# Nanobody edits at the surface of a MIP18 family-like domain

The binder covers a surface of a MIP18 family-like domain-containing protein where an acidic and hydrophobic loop lies near a helix at the chain's C-terminal end. All structures and binding effects described here come from a model, and experiments might show something different.

Target sequence: MNISTNNPDMGAIATEALKQVIDPEIGLNIVDLGLVYRIDFLEEERQIVLEMTLTTQFCPMGEAITNSARESLQETFGDYTTEINLVFEPRWGHHLITEEGNMFLNS

Starting nanobody sequence: QVQLVETGGGSVQAGDSLTLSCAASERGLKPISVGWYRQVPGKEREPVAALNERVGMRNYADSVEGRFTISRDNAKNTMYLRMSSLKPEDTAVYYCAALYFDEESGLAEYWGQGTQVTVSS

The two are predicted to dock like this:
Amino acid sequence: MNISTNNPDMGAIATEALKQVIDPEIGLNIVDLGLVYRIDFLEEERQIVLEMTLTTQFCPMGEAITNSARESLQETFGDYTTEINLVFEPRWGHHLITEEGNMFLNS
Amino acid sequence: QVQLVETGGGSVQAGDSLTLSCAASERGLKPISVGWYRQVPGKEREPVAALNERVGMRNYADSVEGRFTISRDNAKNTMYLRMSSLKPEDTAVYYCAALYFDEESGLAEYWGQGTQVTVSS
Repeated sequence: MNISTNNPDMGAIATEALKQVIDPEIGLNIVDLGLVYRIDFLEEERQIVLEMTLTTQFCPMGEAITNSARESLQETFGDYTTEINLVFEPRWGHHLITEEGNMFLNS
Repeated sequence: QVQLVETGGGSVQAGDSLTLSCAASERGLKPISVGWYRQVPGKEREPVAALNERVGMRNYADSVEGRFTISRDNAKNTMYLRMSSLKPEDTAVYYCAALYFDEESGLAEYWGQGTQVTVSS
């Protein structure tokens, strides 16, 4: 699944930053795990809005993952604040794992 | 289906050591992560130790760091929790868990039945 964005250039930079964020149970970064749905840049507000999900709605590691994502984006985009919208529609499924992620999990 | 069976629980005195074992029924499957959890009656189950060998990560709860060691013997398809310097607050039912991945069916998490550890002062 492609990550939607209103700014392709900054979105690509943000996507690479988010590859530093690891789901601590699975050991795979949240981009390759397919958890990132959308990254929007609100220039007037100087705000990044990250729309992401978790592998389950009741994941106990959710706060740790979202805090790590916020920190990664704030380090990369020091002039922006980050808002994280946790969504569960569409529901995450393992088909969202990237080819690289599948190779990692199958190695 | 994977079945996990804990053994090694029991009653000991503060300061003693105890090793828990968790054997998995499927010998040809390698989990992506394994872990130990514990539950005191009336409280939520809490993580104690976790191991992801693929990325070389071992994590421990602050309350057990330096005293407990998680390990796995791939040949025996068995994981272990070595507990030393046990304290009365370590008294709980201990559960092992394993997370598996299959590209077609996805993530699957399995739990053991639990084994009681009781530490007397």

Numbering is sequential along each chain, with no antibody scheme applied. Initially, CDR1 and CDR2 meet target loop residues E25 and I26 and the end of the chain around F104 and L105, while CDR3 extends toward target W92, H94 and I97. Each step edits the current lead and is compared with it.

## The loop backbone and the C-terminus

Step 1 is S33->Q in CDR1, where the serine hydrogen-bonds to the backbone of target E25. The predicted effect is negative, and the variant has no reliable placement on the target. Glutamine may be too long for a partner this close.

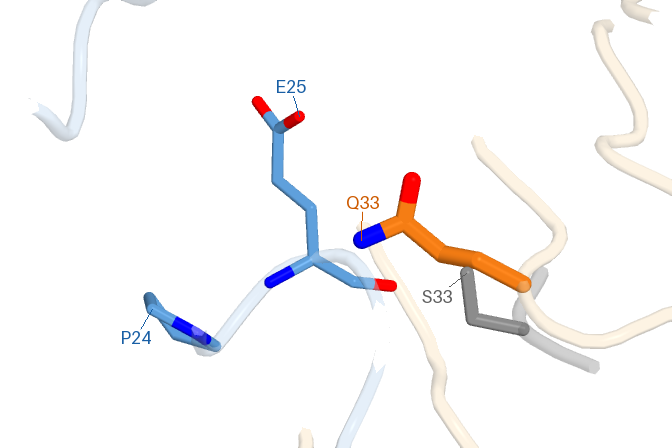
Binder S33->Q beside target P24 and E25, with the old side chain gray, the new one orange and target residues blue. In every panel, a dashed line is a polar contact in that particular model; a bond that most other predictions lack is treated as absent in the text.

Step 2 makes R54->V in CDR2. The arginine rests on target F104 and hydrogen-bonds to S107 and to the backbone of F104, L105 and S107. The variant is predicted to bind worse, with an uncertain binding mode. Valine's short, nonpolar side chain presumably cannot engage these polar groups.

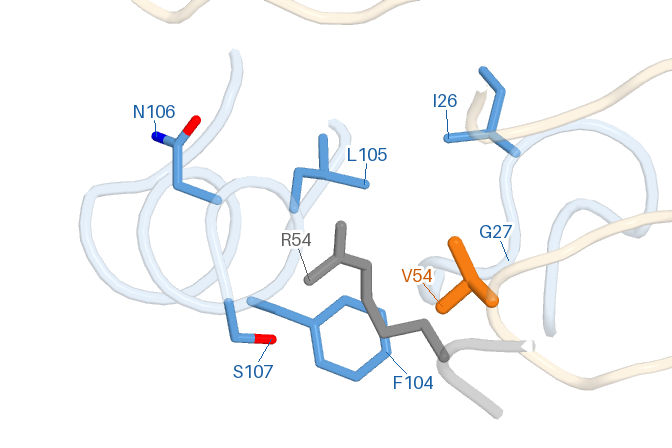
Binder R54->V near target F104, L105 and S107.

## The patch around W92 and H94

In step 3, L107->F replaces a CDR3 leucine lying against target T55 and W92. The modelled interaction gets stronger, and this becomes the current lead. The ring keeps W92, leaves T55 and reaches target I26, L33, I97 and L105, although binder S33 loses its hydrogen bond. The larger side chain probably fills this hydrophobic patch more completely.

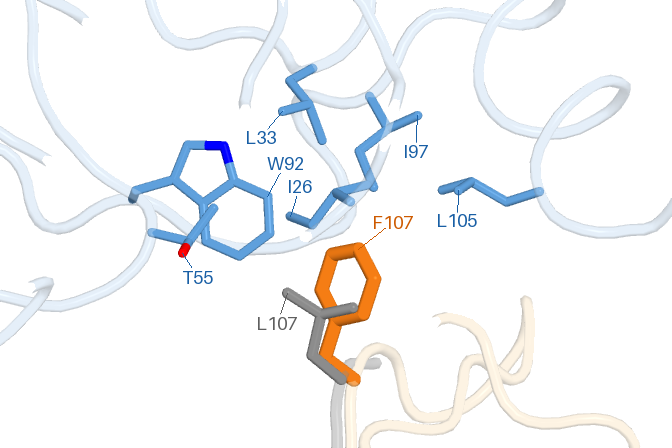
Binder L107->F among target I26, L33, T55, W92, I97 and L105.

Step 4, G106->I, adds a side chain where the binder only grazes target H94. The result is a predicted loss. Isoleucine packs against H94, and hydrogen bonds form from binder S33, S105 and F107 to target E25, N102 and H94, respectively. However, binder E103 and E104 lose their backbone bonds to H94, and E103 leaves target N102. Replacing the flexible glycine may reshape CDR3 unfavorably.

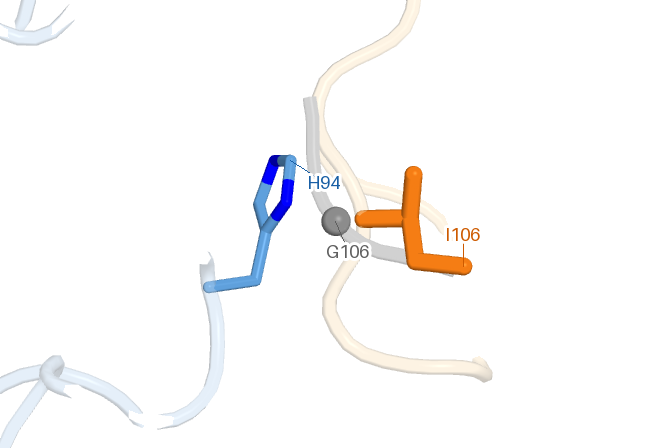
Binder G106->I next to target H94.

Step 5 combines F101->M and F107->Y. Binder F101 touches target I97, L105 and N106, while F107 occupies the hydrophobic patch. Predicted binding is much worse, and no dependable complex emerges. Losing one ring or adding a hydroxyl to the other could each disturb the packing; this step cannot separate them.

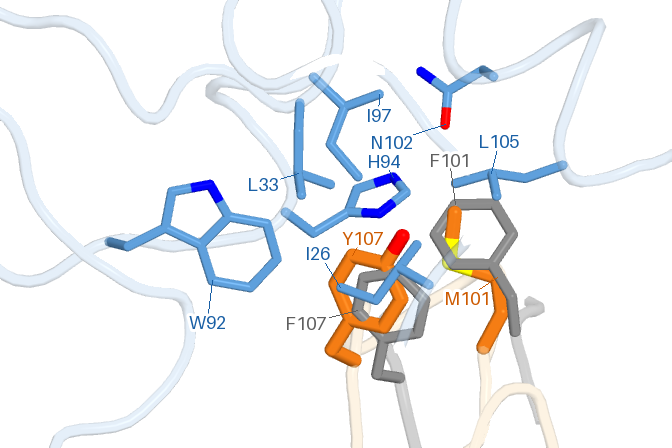
Binder F101->M and F107->Y near target I26, W92, I97 and L105.

## CDR1 and CDR2 contacts

Step 6 pairs V34->M, at a binder position without stable target contact, with R54->K, where arginine now hydrogen-bonds to the backbone of target S107. The predicted effect is neutral, so neither edit is kept. Methionine likewise makes no stable contact. Lysine bonds to the backbone and side chain of S107 and rests on target F104, suggesting that another long, positive side chain can serve here.

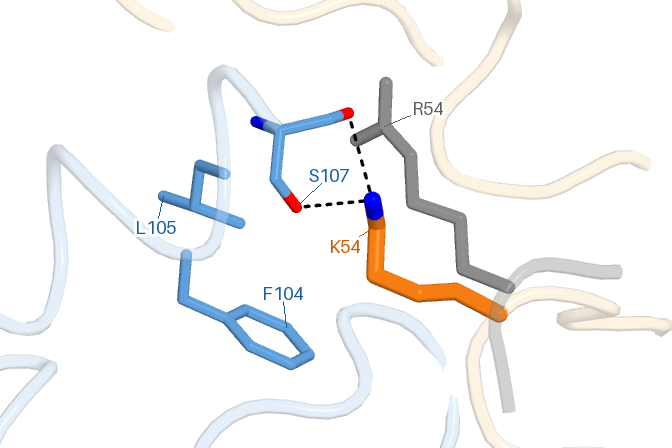
Binder R54->K beside target F104, L105 and S107.

Step 7 is S33->N, at a serine that now simply lies against target E25. The predicted effect is positive, and the edit joins F107 in the current lead. Asparagine restores the hydrogen bond to the E25 backbone, while binder F101 loses touch with target N106. Its amide may have a suitable reach, beyond serine's but short of glutamine's.

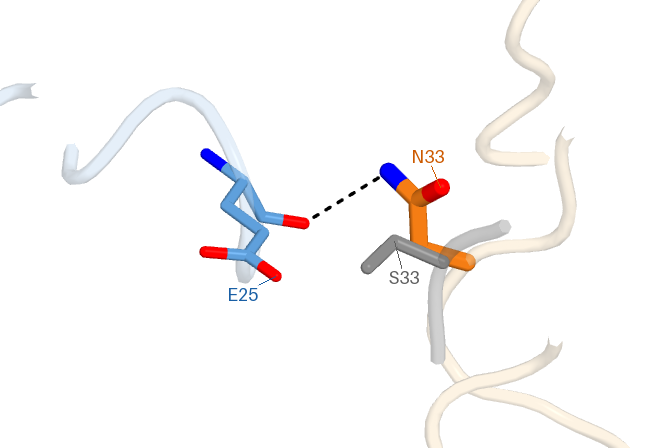
Binder S33->N facing target E25.

Step 8 makes N33->T and F107->L, replacing the binder's hydrogen-bond partner for target E25 and its ring in the W92 patch. A large predicted loss follows, with no trustworthy binding geometry. Step 3 suggests that returning to leucine costs packing, but the threonine's share is unknown.

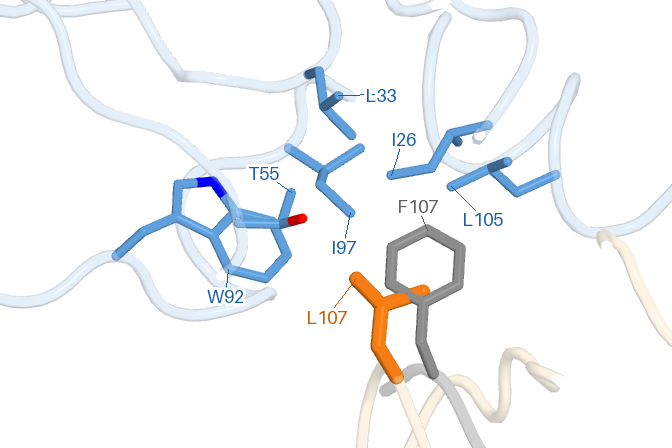
Binder F107->L among target I26, L33, W92, I97 and L105.

## The surface around I26 and L105

Step 9 introduces I32->M and F101->Y. Binder I32 touches target I26 and L105, and F101 touches I97, N102 and L105. The modelled interaction gets much weaker. Methionine keeps L105 but loses I26; tyrosine keeps I97 and L105 and hydrogen-bonds to N102. Binder F107 also comes away from L105. Disturbed hydrophobic packing may outweigh the new bond, though neither edit is isolated.

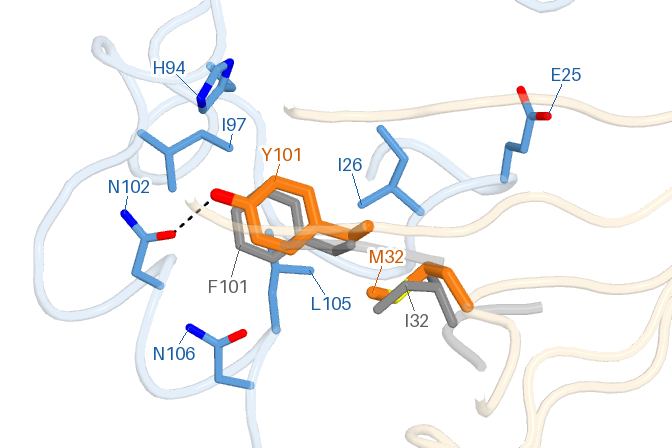
Binder I32->M and F101->Y around target I26, I97, N102 and L105.

In step 10, I32->Q alters the same contact with target I26 and L105, and L99->W replaces a leucine resting on target E25. This variant is predicted to bind far worse and cannot be placed with confidence. A polar amide on hydrophobic surface, crowding by tryptophan, or both could be responsible.

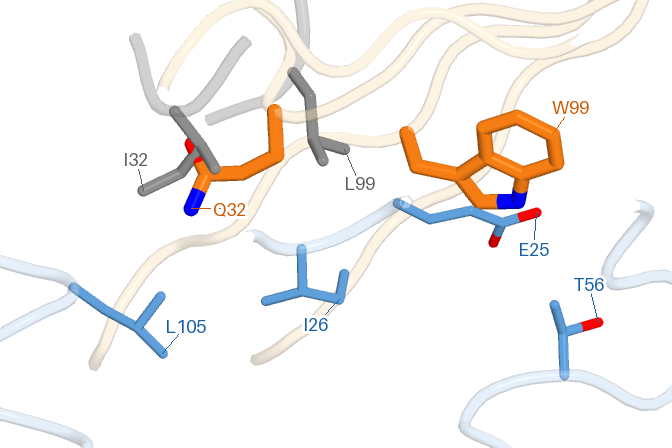
Binder I32->Q and L99->W near target E25, I26 and L105.

## CDR2 and its neighbors

Step 11 tests R54->K alone. Here the arginine lies on target F104 and bonds to the backbone of L105 and S107. Predicted binding is about the same, and arginine stays. Lysine packs against F104 and L105 and keeps the S107 backbone bond, while binder N33 and F101 add packing on target E25 and N106, respectively. Length and a hydrogen-bond donor again seem sufficient.

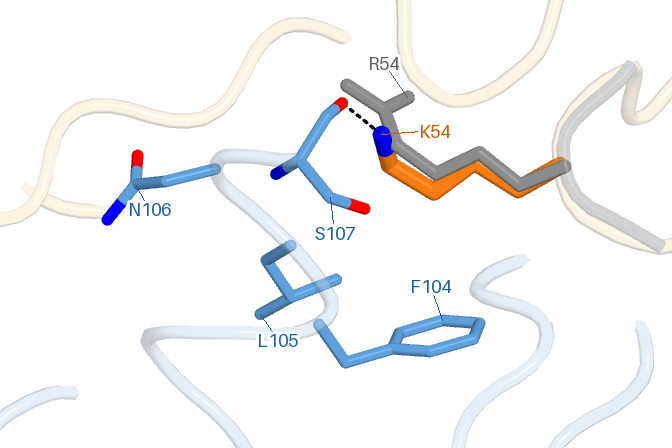
Binder R54->K alongside target F104, L105, N106 and S107.

Step 12 combines N52->V and S105->T. Binder N52 hydrogen-bonds to the backbone of target I26, and binder S105 only brushes target H94. The pair yields a predicted gain, and both edits enter the current lead. Valine packs against target E25, while threonine remains peripheral. Binder M57 gains contact with target P24, and R54 gains a bond to target S107. Binder L99 leaves E25, and binder E109 no longer sits near that like-charged residue. Better loop packing and less repulsion may explain the gain, which cannot be assigned to either edit alone.

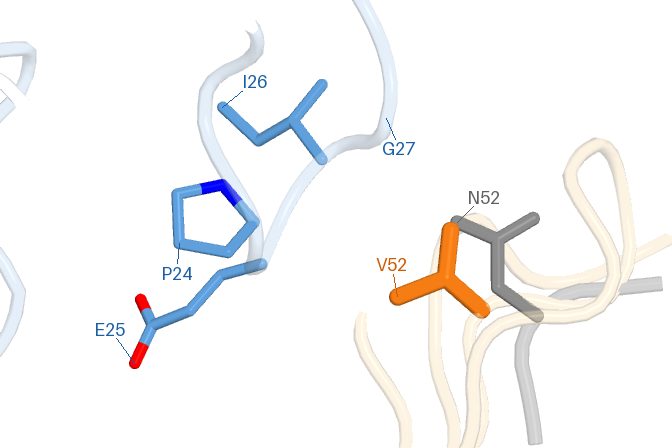
Binder N52->V beside target P24, E25, I26 and G27.

## The hydrophobic patch and its rim

Step 13 is F107->Y alone, at the ring contacting target I26, L33, W92 and L105. The predicted effect is strongly negative, leaving the binding mode unresolved. Only a hydroxyl is added, so the patch probably lacks room or a polar partner for it. This edit could also account for step 5.

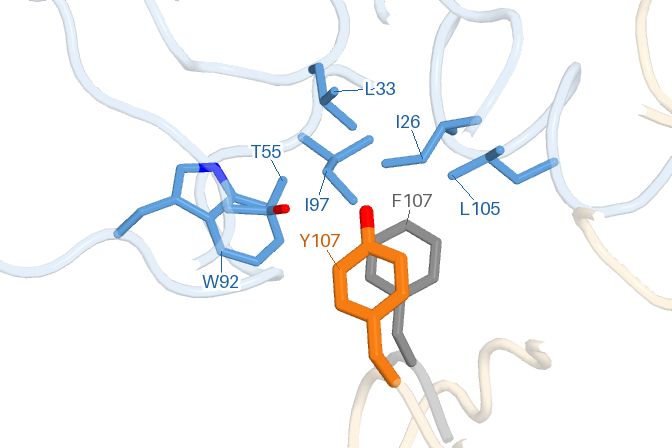
Binder F107->Y, overlaid on the earlier design's pose, among target I26, L33, W92 and L105.

Step 14 makes I32->V and F107->H, at binder positions that both touch target I26 and L105. The modelled interaction weakens sharply, and no credible complex results. A polar ring in the patch would fit the lesson from tyrosine, but the shorter valine may also contribute.

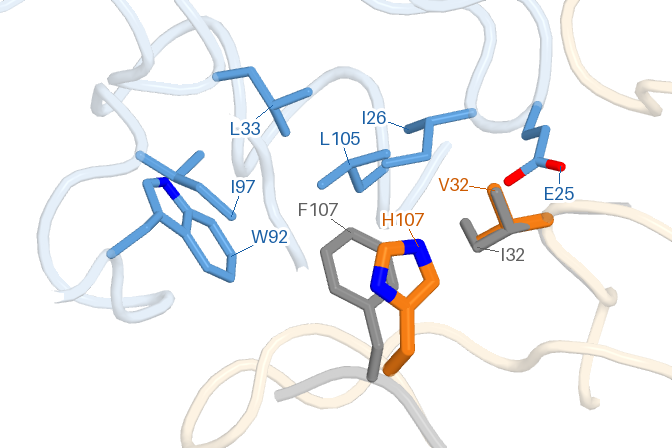
Binder I32->V and F107->H, overlaid on the earlier design's pose, near target I26, W92 and L105.

Step 15 joins R54->V, at the arginine bonded to the target's C-terminal residues, with G106->Q, at the glycine skimming target H94. The predicted loss is large, again without a reliable placement. Both positions respond poorly to single edits in steps 2 and 4, so lost hydrogen bonds and a constrained CDR3 may both matter.

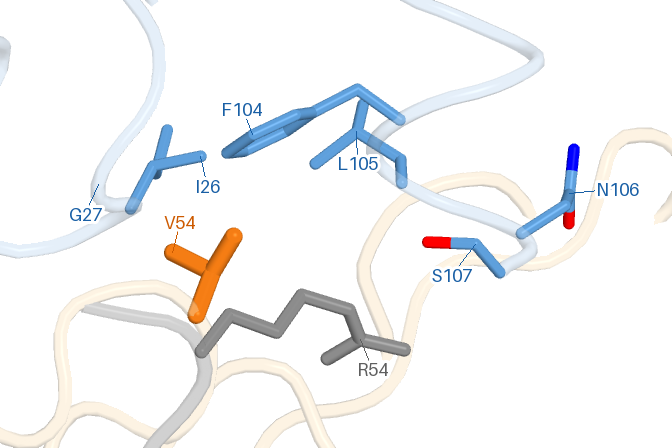
Binder R54->V near target F104, L105, N106 and S107.

Step 16 applies F101->W and E103->T. Binder F101 touches target I97, N102 and L105; E103 packs against N102 and bonds to target H94 through its own backbone. The variant is predicted to bind worse. Tryptophan contacts H94, I97 and L105, and threonine hydrogen-bonds to target N106. The N102 packing and position 103's bond to H94 disappear, which may explain the decline, though the edits' roles are not separable.

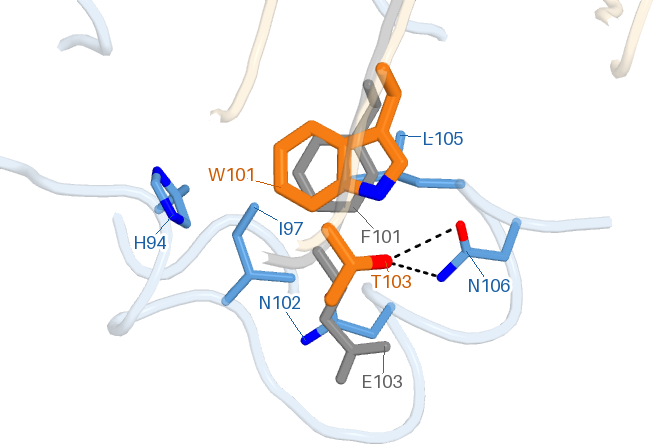
Binder F101->W and E103->T beside target H94, I97, N102, L105 and N106.

Step 17, I32->T, shortens the binder side chain lying on target I26 and L105. Predicted binding is essentially unchanged, and isoleucine is retained. Threonine keeps I26 but loses L105, suggesting that this L105 contact is dispensable and that the histidine is the likelier cause in step 14.

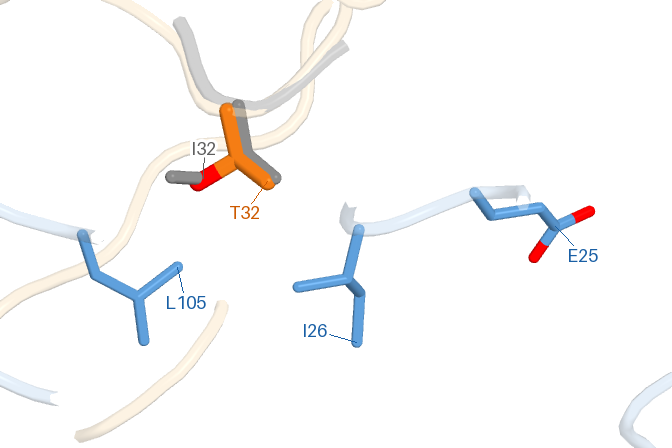
Binder I32->T near target E25, I26 and L105.

## The final design and the target's preferences

The best design overall comes from step 12 and carries S33->N, N52->V, S105->T and L107->F. It is predicted to bind far better than the starting nanobody, and its interface is modelled with confidence.

Final nanobody sequence: QVQLVETGGGSVQAGDSLTLSCAASERGLKPINVGWYRQVPGKEREPVAALVERVGMRNYADSVEGRFTISRDNAKNTMYLRMSSLKPEDTAVYYCAALYFDEETGFAEYWGQGTQVTVSS

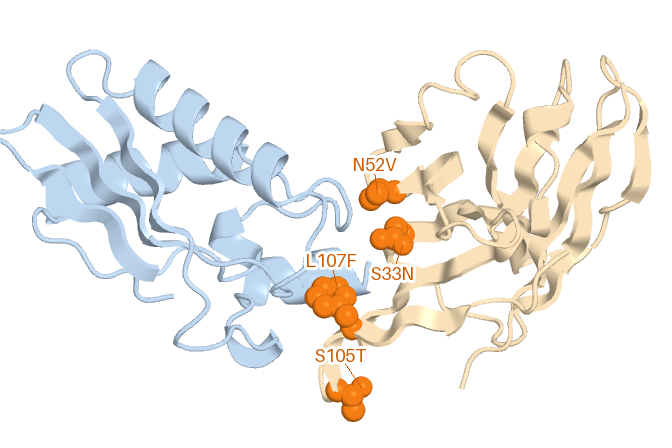
The whole final complex, with the target pale blue, the binder pale orange and side chains differing from the start as orange spheres.

The predictions favor phenylalanine at binder position 107, a nonpolar ring against target I26, L33, W92 and L105. Binder F101 covers target I97, N102 and L105; every replacement fares worse, though always with another edit present. At the target's E25 loop, they favor a short amide at binder 33 and valine at 52, the latter tested only with T105. The target's C-terminus suits a long, positive donor at binder 54, either arginine or lysine. Glycine at binder 106 appears to preserve the backbone bonds from binder E103 and E104 to target H94, while binder 32 accepts isoleucine or threonine.

On the binder, the predictions argue against a polar ring at 107, glutamine at 33, valine at 54 and bulk at 106, and possibly against an acidic side chain close to target E25.